Minibinder design against a Pseudomonas GGDEF domain-containing protein

The target was a GGDEF domain-containing protein from Pseudomonas.

Target sequence: DPLTQLWNRAGFDALHRHELELAQANEQNAGIIYSDIDHFKRINDTYGHKAGDTVLREAASRLRAALRPEDLLARFGGEEFVALVRVRDHLELSVVANRIRELMEATPIDCAGTPVTMTISAGCTLARHAEELERSLARADAAFYEAKRGGRNRVVSA

Starting minibinder sequence: GLTAEEIIKLIEELIKIIKEAIKTKEYTEEVLEFLIKKYLKYKRLGLKKLAELAKLAGDKKARKQAKKLEKAMQEMQNALNDYITKAAEWKESQ

The predicted pose of the binder on its target:
Amino acid sequence: DPLTQLWNRAGFDALHRHELELAQANEQNAGIIYSDIDHFKRINDTYGHKAGDTVLREAASRLRAALRPEDLLARFGGEEFVALVRVRDHLELSVVANRIRELMEATPIDCAGTPVTMTISAGCTLARHAEELERSLARADAAFYEAKRGGRNRVVSA
Amino acid sequence: GLTAEEIIKLIEELIKIIKEAIKTKEYTEEVLEFLIKKYLKYKRLGLKKLAELAKLAGDKKARKQAKKLEKAMQEMQNALNDYITKAAEWKESQ
Repeated sequence: DPLTQLWNRAGFDALHRHELELAQANEQNAGIIYSDIDHFKRINDTYGHKAGDTVLREAASRLRAALRPEDLLARFGGEEFVALVRVRDHLELSVVANRIRELMEATPIDCAGTPVTMTISAGCTLARHAEELERSLARADAAFYEAKRGGRNRVVSA
Repeated sequence: GLTAEEIIKLIEELIKIIKEAIKTKEYTEEVLEFLIKKYLKYKRLGLKKLAELAKLAGDKKARKQAKKLEKAMQEMQNALNDYITKAAEWKESQ
């Protein structure tokens, strides 16, 4: 992804099986965090597309900082970010996802001198053994949808 | 172990291999697996070296080496992502 220098969907798909194998070899689970920037269209409409691009770059930077370098992080399109992270259990996954949410809202983003506040909504789920990636993603996406309908700026675990 | 410069050289060679595979349209599953395995191996070496360099953060030489290694690792990721994207596009066109 040229804007954020993250993996795109194709790269995520190609790498995910290797990351699942690595988690299993270390006797850990892998979790998916599906997140989306709240009201991103409004940010573009209010501050312009250059500000939107700055917000996307900063969101990617904060996600990268909140995750270990070994974790797989991708931008699927628009304002959607997906991570595959090594965790012990669903509780640790929820802690990681909530830390990301907190980091996103903590500091306004400097868009050419204009402070822009940003939040995310996220769904997270453990990737089950022998489960196709598409099913794990669908479960995380459904949880994200619940977070969005529940008022945004929150994480829902499935 | 390998020095930061030796790891950078391995990364640069892999980037060259990736770019050649794109140029010659070598989009087989065998090539993809080879590239992914090399990427993961060199990523692990790079991350281990960056952790070692971080312990010397007060040393200007160590910081410069870490920056060069980080840049090389990002370029390797970008190259592999480009290969994967183009391979997918090529398969769709067949």

All structures and binding outcomes described here were computed predictions, not measurements.

The first mutant combined Y39W and L47M, and it came out behind the starting design in the prediction. Both positions lay in the binder's second helix. Trp39 rested against the target's Trp7 and Leu15, as tyrosine had, so the larger ring found no new partner. Met47 kept leucine's contact with the target's Pro69 but not with Glu70, and binder Leu40 came away from the target's Leu15. The thinner packing may have outweighed a new hydrogen bond from binder Asn78 to the target's Gln5. The starting design remained the parent sequence, the best so far and the base for further replacements.

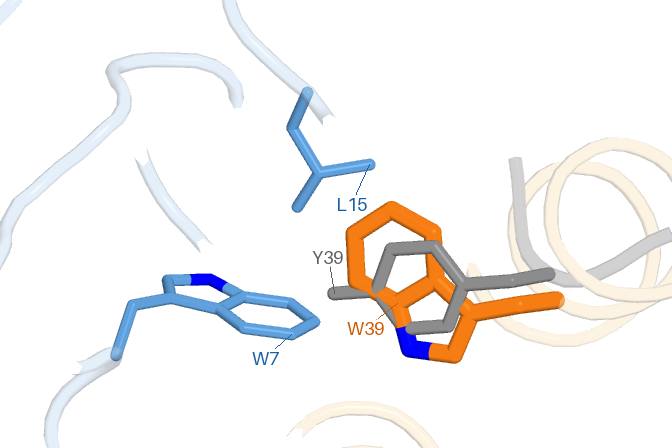
Y39W beside target Trp7 and Leu15, with the old side chain in gray, the new one in orange and the target's residues in blue. Each close-up shows one of several predicted models, with close polar atoms joined by dashes; a bond that most other predictions lack is treated as absent in the text.

With K43R and L80F, the binder scored far below the parent sequence. Lys43 had only grazed the target's Pro69 and Glu70, whereas arginine formed a salt bridge with Glu19. In the binder's third helix, Phe80 took over leucine's contact with the target's Trp7, and Asn81 gained hydrogen bonds to the target's Asn8. However, binder Ile36 and Leu40 lost the target's Ala14 and Leu15, respectively. The new polar bonds apparently did not make up for looser nonpolar packing.

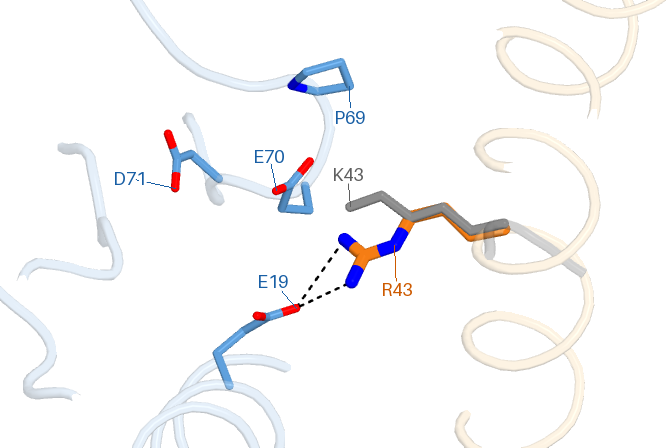
K43R with target Glu19, Pro69, Glu70 and Asp71.

The replacements I36M and Q77M gave a poorer predicted binder. Ile36 had spanned Ala14, Leu15 and His18 on a target helix, and methionine missed the histidine. Gln77 had hydrogen-bonded to the backbone of the target's Gln5, which Met77 could not replicate, although it lay against Leu6 and Trp7 in the same loop. Binder Leu40 also lost the target's Leu15. Either replacement could have been responsible.

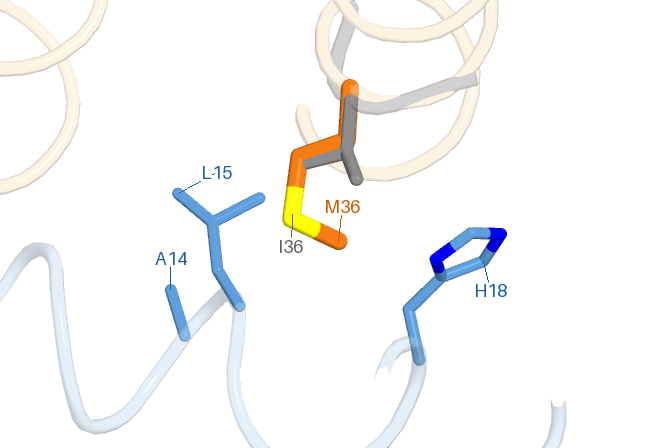
I36M with target Ala14, Leu15 and His18.

A mutant carrying L50A and A88V came out ahead in the prediction. Position 50, in the second helix, had no lasting contact with the target as leucine or alanine. At position 88, in the third helix, alanine had made none either, while valine just brushed the target's Ala10. A little more nonpolar surface at the edge of the interface may have helped, but so faint a contact explained little. This mutant became the parent sequence.

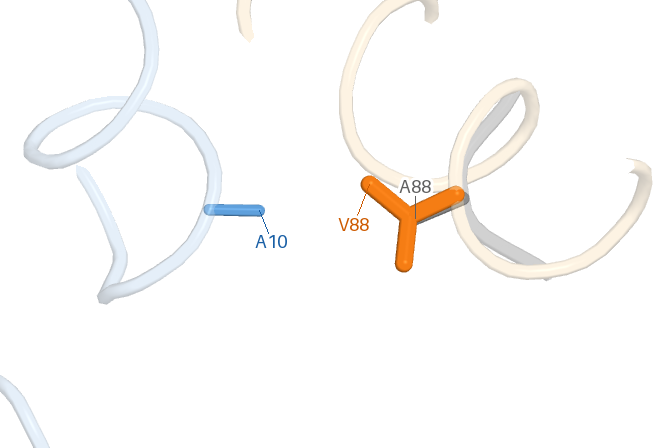
A88V near target Ala10.

Q74F with Q77E was far inferior by the score. Both binder glutamines had hydrogen-bonded to the backbone of the target's Gln5. Phe74 made no regular contact, and Glu77 kept only the packing against the target's Trp7. Neither phenylalanine nor charged glutamate can donate a side-chain hydrogen bond as glutamine does, so the likely cost was a weaker hold on this loop. A new bond from binder Asn81 to the backbone of the target's Leu6 did not rescue the mutant.

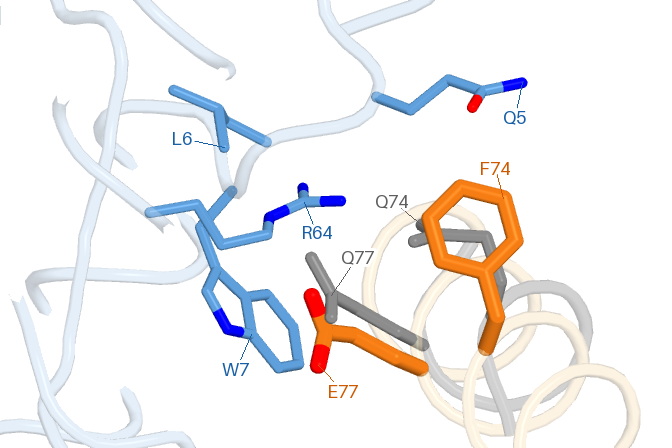
Q77E and Q74F with target Gln5, Leu6, Trp7 and Arg64.

The next mutant paired L80V with N81Y and fell far behind the parent sequence in the prediction. Valine still touched the target's Trp7. Asn81 had also leaned on Trp7, and tyrosine reached further, adding the target's Asp1 and Asn8 and a hydrogen bond to the Asp1 backbone. Meanwhile binder Gln74 lost its bond to the target's Gln5, and binder Ile84 lost the target's Ala14. Fitting in the ring may have shifted the third helix at the expense of contacts on either side.

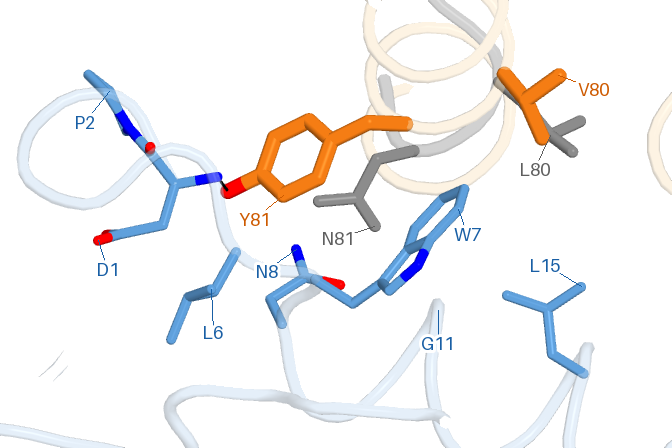
N81Y and L80V with target Asp1, Trp7, Asn8 and Leu15.

Together, G1S, K41E and A87K made a better predicted binder. They lay at the binder's N-terminus, in its second helix and in its third helix, respectively, and none engaged the target consistently before or after. The contacts therefore did not explain the gain, though an effect on the binder's own fold or surface charge was possible. All three were carried forward into the new parent sequence.

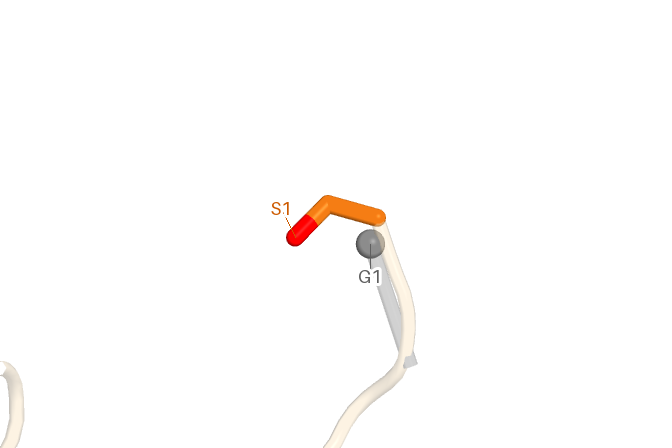
G1S, with no target residue close enough to be drawn.

Introducing I36D and N81D left the binder scoring far below the parent sequence, and the complex could not be modelled reliably. Ile36 had covered the target's Ala14, Leu15 and His18, and Asn81 had rested on its Trp7. Aspartate is costly to remove from water, so negative charges against these largely nonpolar surfaces were a plausible cause.

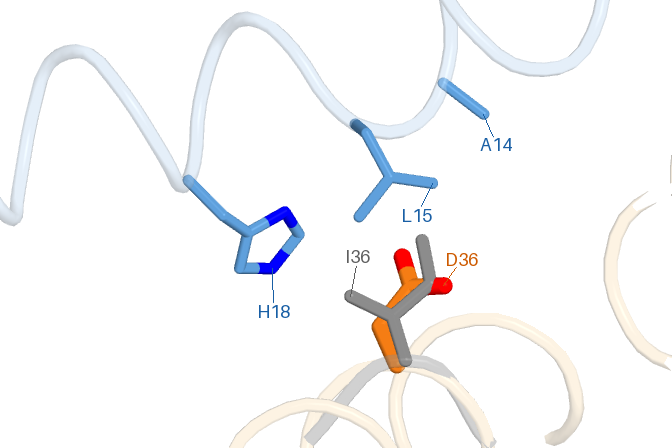
I36D, laid onto the earlier design's pose, with target Ala14, Leu15 and His18.

The mutant with I36H and L80Y was a much poorer predicted binder. No trustworthy placement on the target emerged, so its contacts were unknown. Both replacements put a ring bearing polar atoms where an aliphatic side chain had been, one at the target's Ala14, Leu15 and His18 and the other at its Trp7. Shape, polarity or both may have been unsuitable.

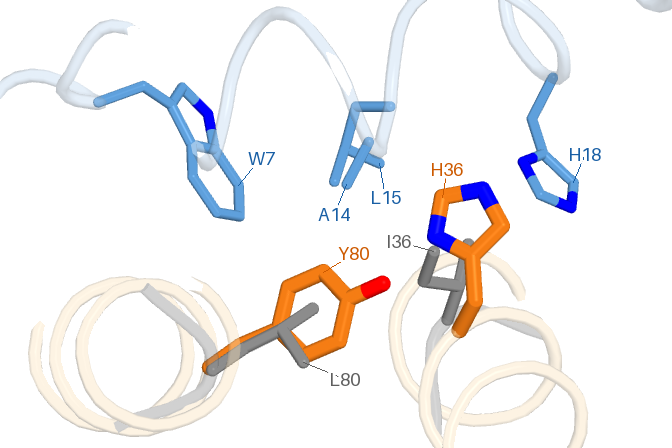
I36H and L80Y, laid onto the earlier design's pose, with target Trp7, Ala14, Leu15 and His18.

E33L, I36V and L80V in combination came out behind in the prediction. Glu33, in the second helix, had hydrogen-bonded to the target's His18, which leucine merely skimmed. Val36, one carbon smaller than isoleucine, held the target's Leu15 and His18 but no longer reached Ala14. Val80 stayed against the target's Trp7. The deficit was smaller than when L80V accompanied N81Y, hinting that the tyrosine had done much of that earlier damage.

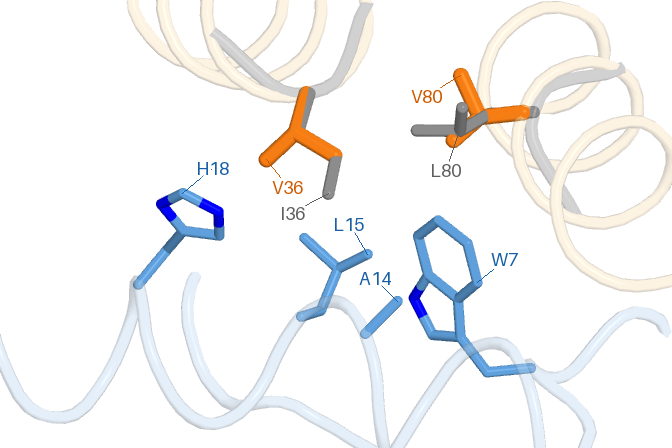
I36V and L80V with target Trp7, Ala14, Leu15 and His18.

A mutant with A66K, W90Y and S93A scored about level with the parent sequence. All three positions were in the third helix, and neither the old nor the new side chains stayed in touch with the target. These sites seemed tolerant, and the replacements were not kept.

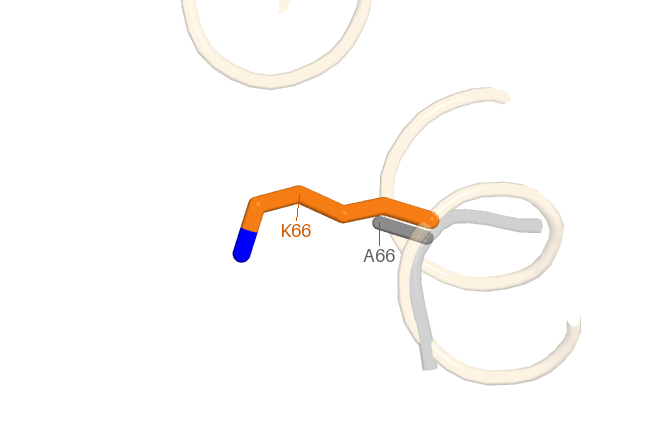
A66K, with no target residue near enough to be shown.

The set I36S, Q77Y and N78L proved far inferior by the score. Small, polar Ser36 hardly reached the target residues that isoleucine had covered. Tyr77 spread over the target's Gln5, Leu6 and Trp7, bonding to the backbone of Leu6 instead of Gln5. Leu78 gave up the hydrogen bond that Asn78 made to the target's Gln5 in the parent sequence. Binder Leu32 and Lys37 picked up the target's Ala14 and His18, but binder Gln74, Ile84 and Thr85 lost their links to target Gln5, Ala14 and Asn8, respectively. Such scattered changes suggested that the binder had settled into a less favorable position.

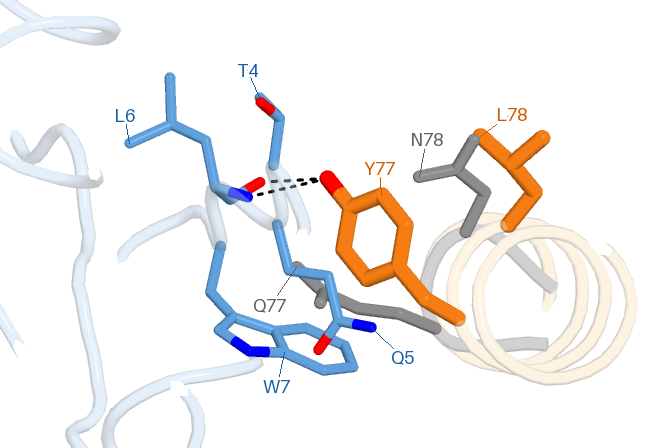
Q77Y and N78L with target Thr4, Gln5, Leu6 and Trp7.

When E33F, I36L and K43M were made in the second helix, the mutant came out far behind in the prediction. Phe33 lost the hydrogen bond to the target's His18, and Met43 lost the one that Lys43 had by now formed with the backbone of the target's Pro69. Leu36 retained only the target's Leu15, from which binder Tyr39 withdrew. Binder Asn81 gained bonds to the target's Asn8, but these apparently could not offset a weaker hold along the second helix.

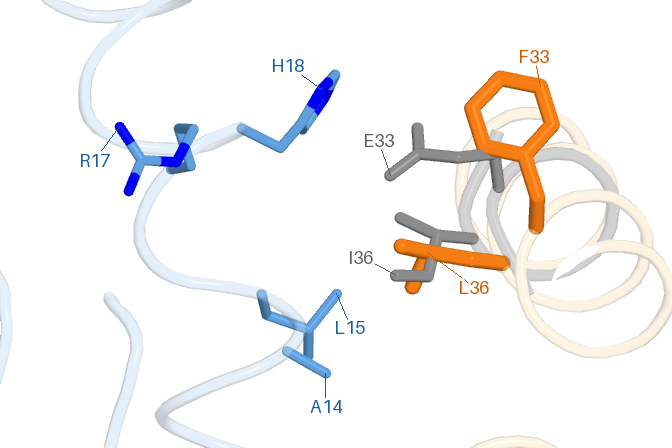
I36L and E33F with target Ala14, Leu15, Arg17 and His18.

I84F and T85R, neighbors in the third helix, yielded a poorer predicted binder. Ile84 had sat over the target's Ala10, Gly11 and Ala14, whose small size lets a helix approach closely. Phenylalanine kept these and added the target's Trp7 and Leu15, while binder Tyr39 lost Leu15, perhaps crowded out. Arg85 only brushed the target's Asn8 and Ala10, giving up threonine's hydrogen bond to Asn8. Binder Asn81 made new bonds to the target's Leu6 and Asn8, yet the broader contact brought no net benefit.

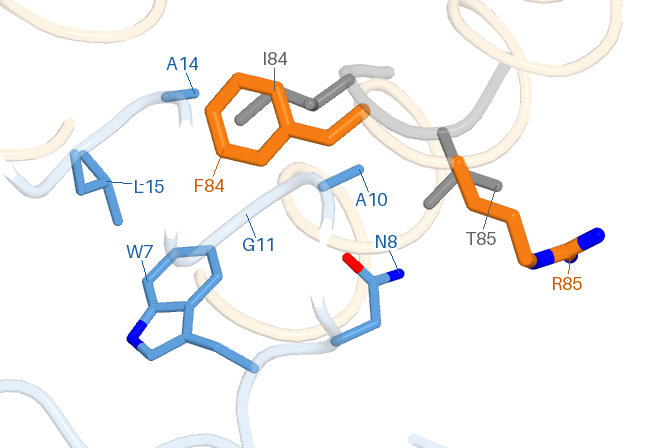
I84F and T85R with target Trp7, Asn8, Ala10, Gly11, Ala14 and Leu15.

The E33Y and T85N mutant scored far below the parent sequence. Tyr33 lay against the target's His18 without glutamate's hydrogen bond. Asn85 preserved threonine's bond to the target's Asn8, and binder Asn81 added bonds to the same residue. The lost bond to His18 was the clearest suspect, in keeping with leucine and phenylalanine at position 33, but the contacts did not account for the size of the drop.

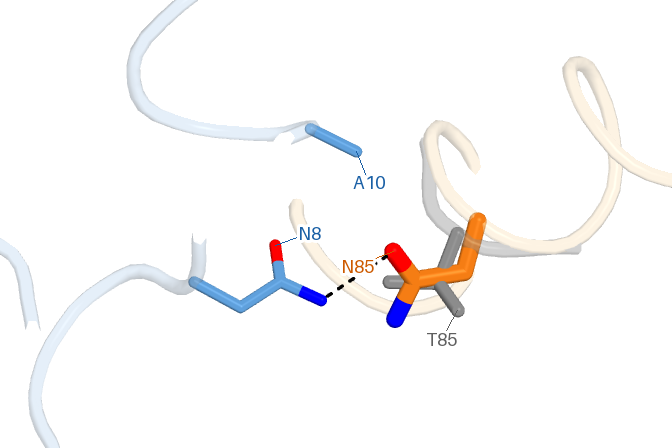
T85N with target Asn8 and Ala10.

Combining I36L, L40N and Q74I produced a much poorer predicted binder. Leu36 touched the target's Ala14 and Leu15 but missed His18. Leu40 had covered the target's Leu15 and His18, and polar asparagine kept only the histidine. Ile74 lost glutamine's hold on the target's Gln5, and the hydrogen bonds from binder Glu33 and Lys43 also disappeared. Although leucine matches isoleucine in size, it had now covered less of the target helix in both mutants, suggesting that the branching at position 36 mattered.

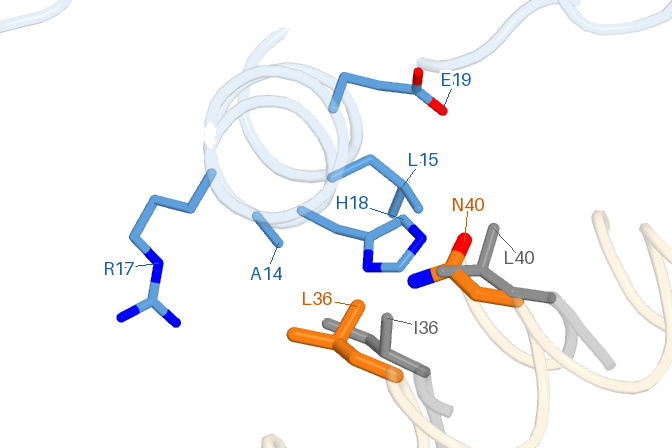
I36L and L40N with target Ala14, Leu15, His18 and Glu19.

A mutant bearing Q74S, L80I and T85M was inferior by the score, and by a wide margin. Serine, probably too short, did not replace glutamine at the target's Gln5. Ile80 maintained the contact with the target's Trp7, and Met85 touched the target's Asn8 without threonine's hydrogen bond. Binder Ile36 also lost the target's Leu15. Removing polar anchors at both ends of the third helix's contact face was a likely cause.

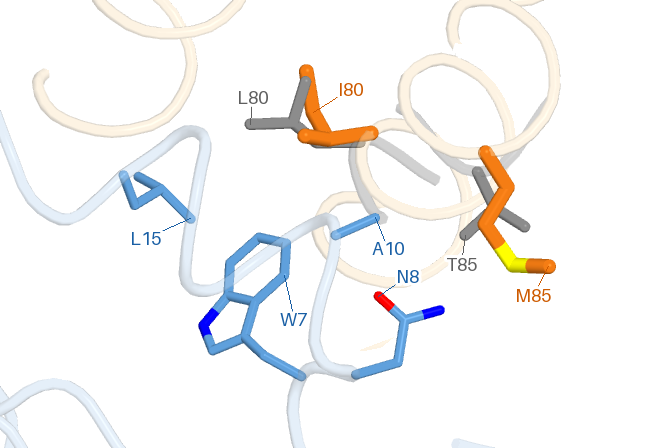
T85M and L80I with target Trp7, Asn8, Ala10 and Leu15.

With N81S and I84W, the mutant finished far behind in the prediction, and its position on the target was too uncertain to read contacts from. Serine offered less surface than asparagine to the target's Trp7. Tryptophan may have been too bulky for the close approach to the target's Ala10, Gly11 and Ala14, where the smaller phenylalanine had still been accommodated.

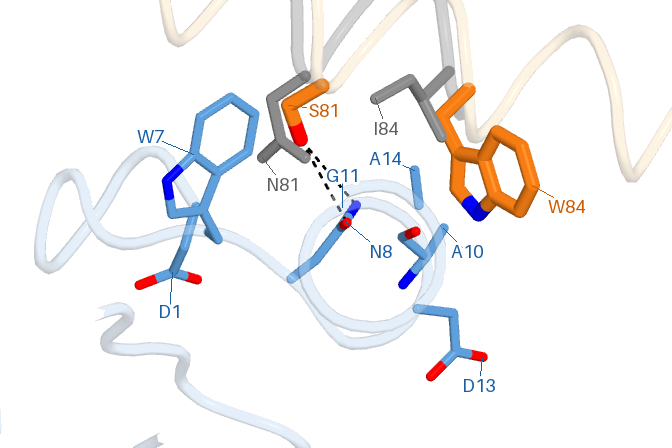
I84W and N81S with target Trp7, Asn8, Ala10, Gly11 and Ala14.

The best design overall was the starting sequence with G1S, K41E, L50A, A87K and A88V. It scored far above the start, and its interface was predicted with confidence.

Final sequence: SLTAEEIIKLIEELIKIIKEAIKTKEYTEEVLEFLIKKYLEYKRLGLKKAAELAKLAGDKKARKQAKKLEKAMQEMQNALNDYITKKVEWKESQ

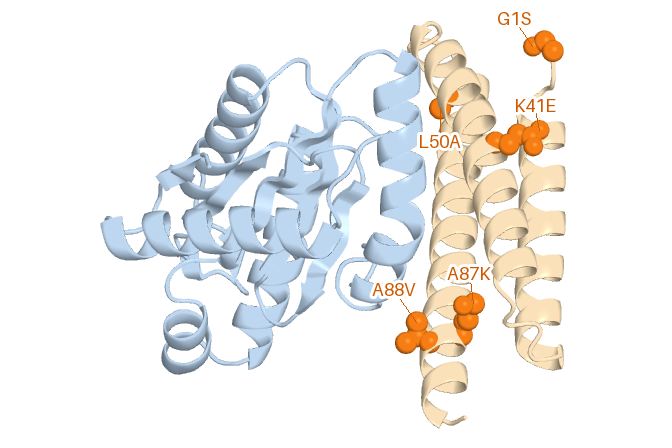
The final complex, with the target in pale blue, the binder in pale orange and the side chains that differ from the start as orange spheres.

The predictions favored a binder that covered the target's Trp7 and the helix face from Ala10 to His18 with closely fitting, mostly nonpolar side chains. On the binder, this meant isoleucine at 36 over the target's Ala14, Leu15 and His18, with Tyr39 and Leu40 alongside, and isoleucine at 84 over its Ala10, Gly11 and Ala14. Binder Leu80 and a compact, neutral Asn81 lay against the target's Trp7, and binder Leu47 met the target's Pro69 and Glu70.

Around that patch, the predictions favored hydrogen-bonding side chains: binder Glu33 for the target's His18, Lys43 for the Pro69 backbone, Gln74, Gln77 and Asn78 for Gln5, and Thr85 for Asn8. They argued against trading these for hydrophobic residues, placing charged or polar groups at 36, or adding larger rings at 39, 80, 81 and 84. Extra contacts often came with losses elsewhere, and the only predicted gains came from positions outside the main interface. Because replacements were always made together, these preferences were inferences from the overall pattern rather than isolated effects.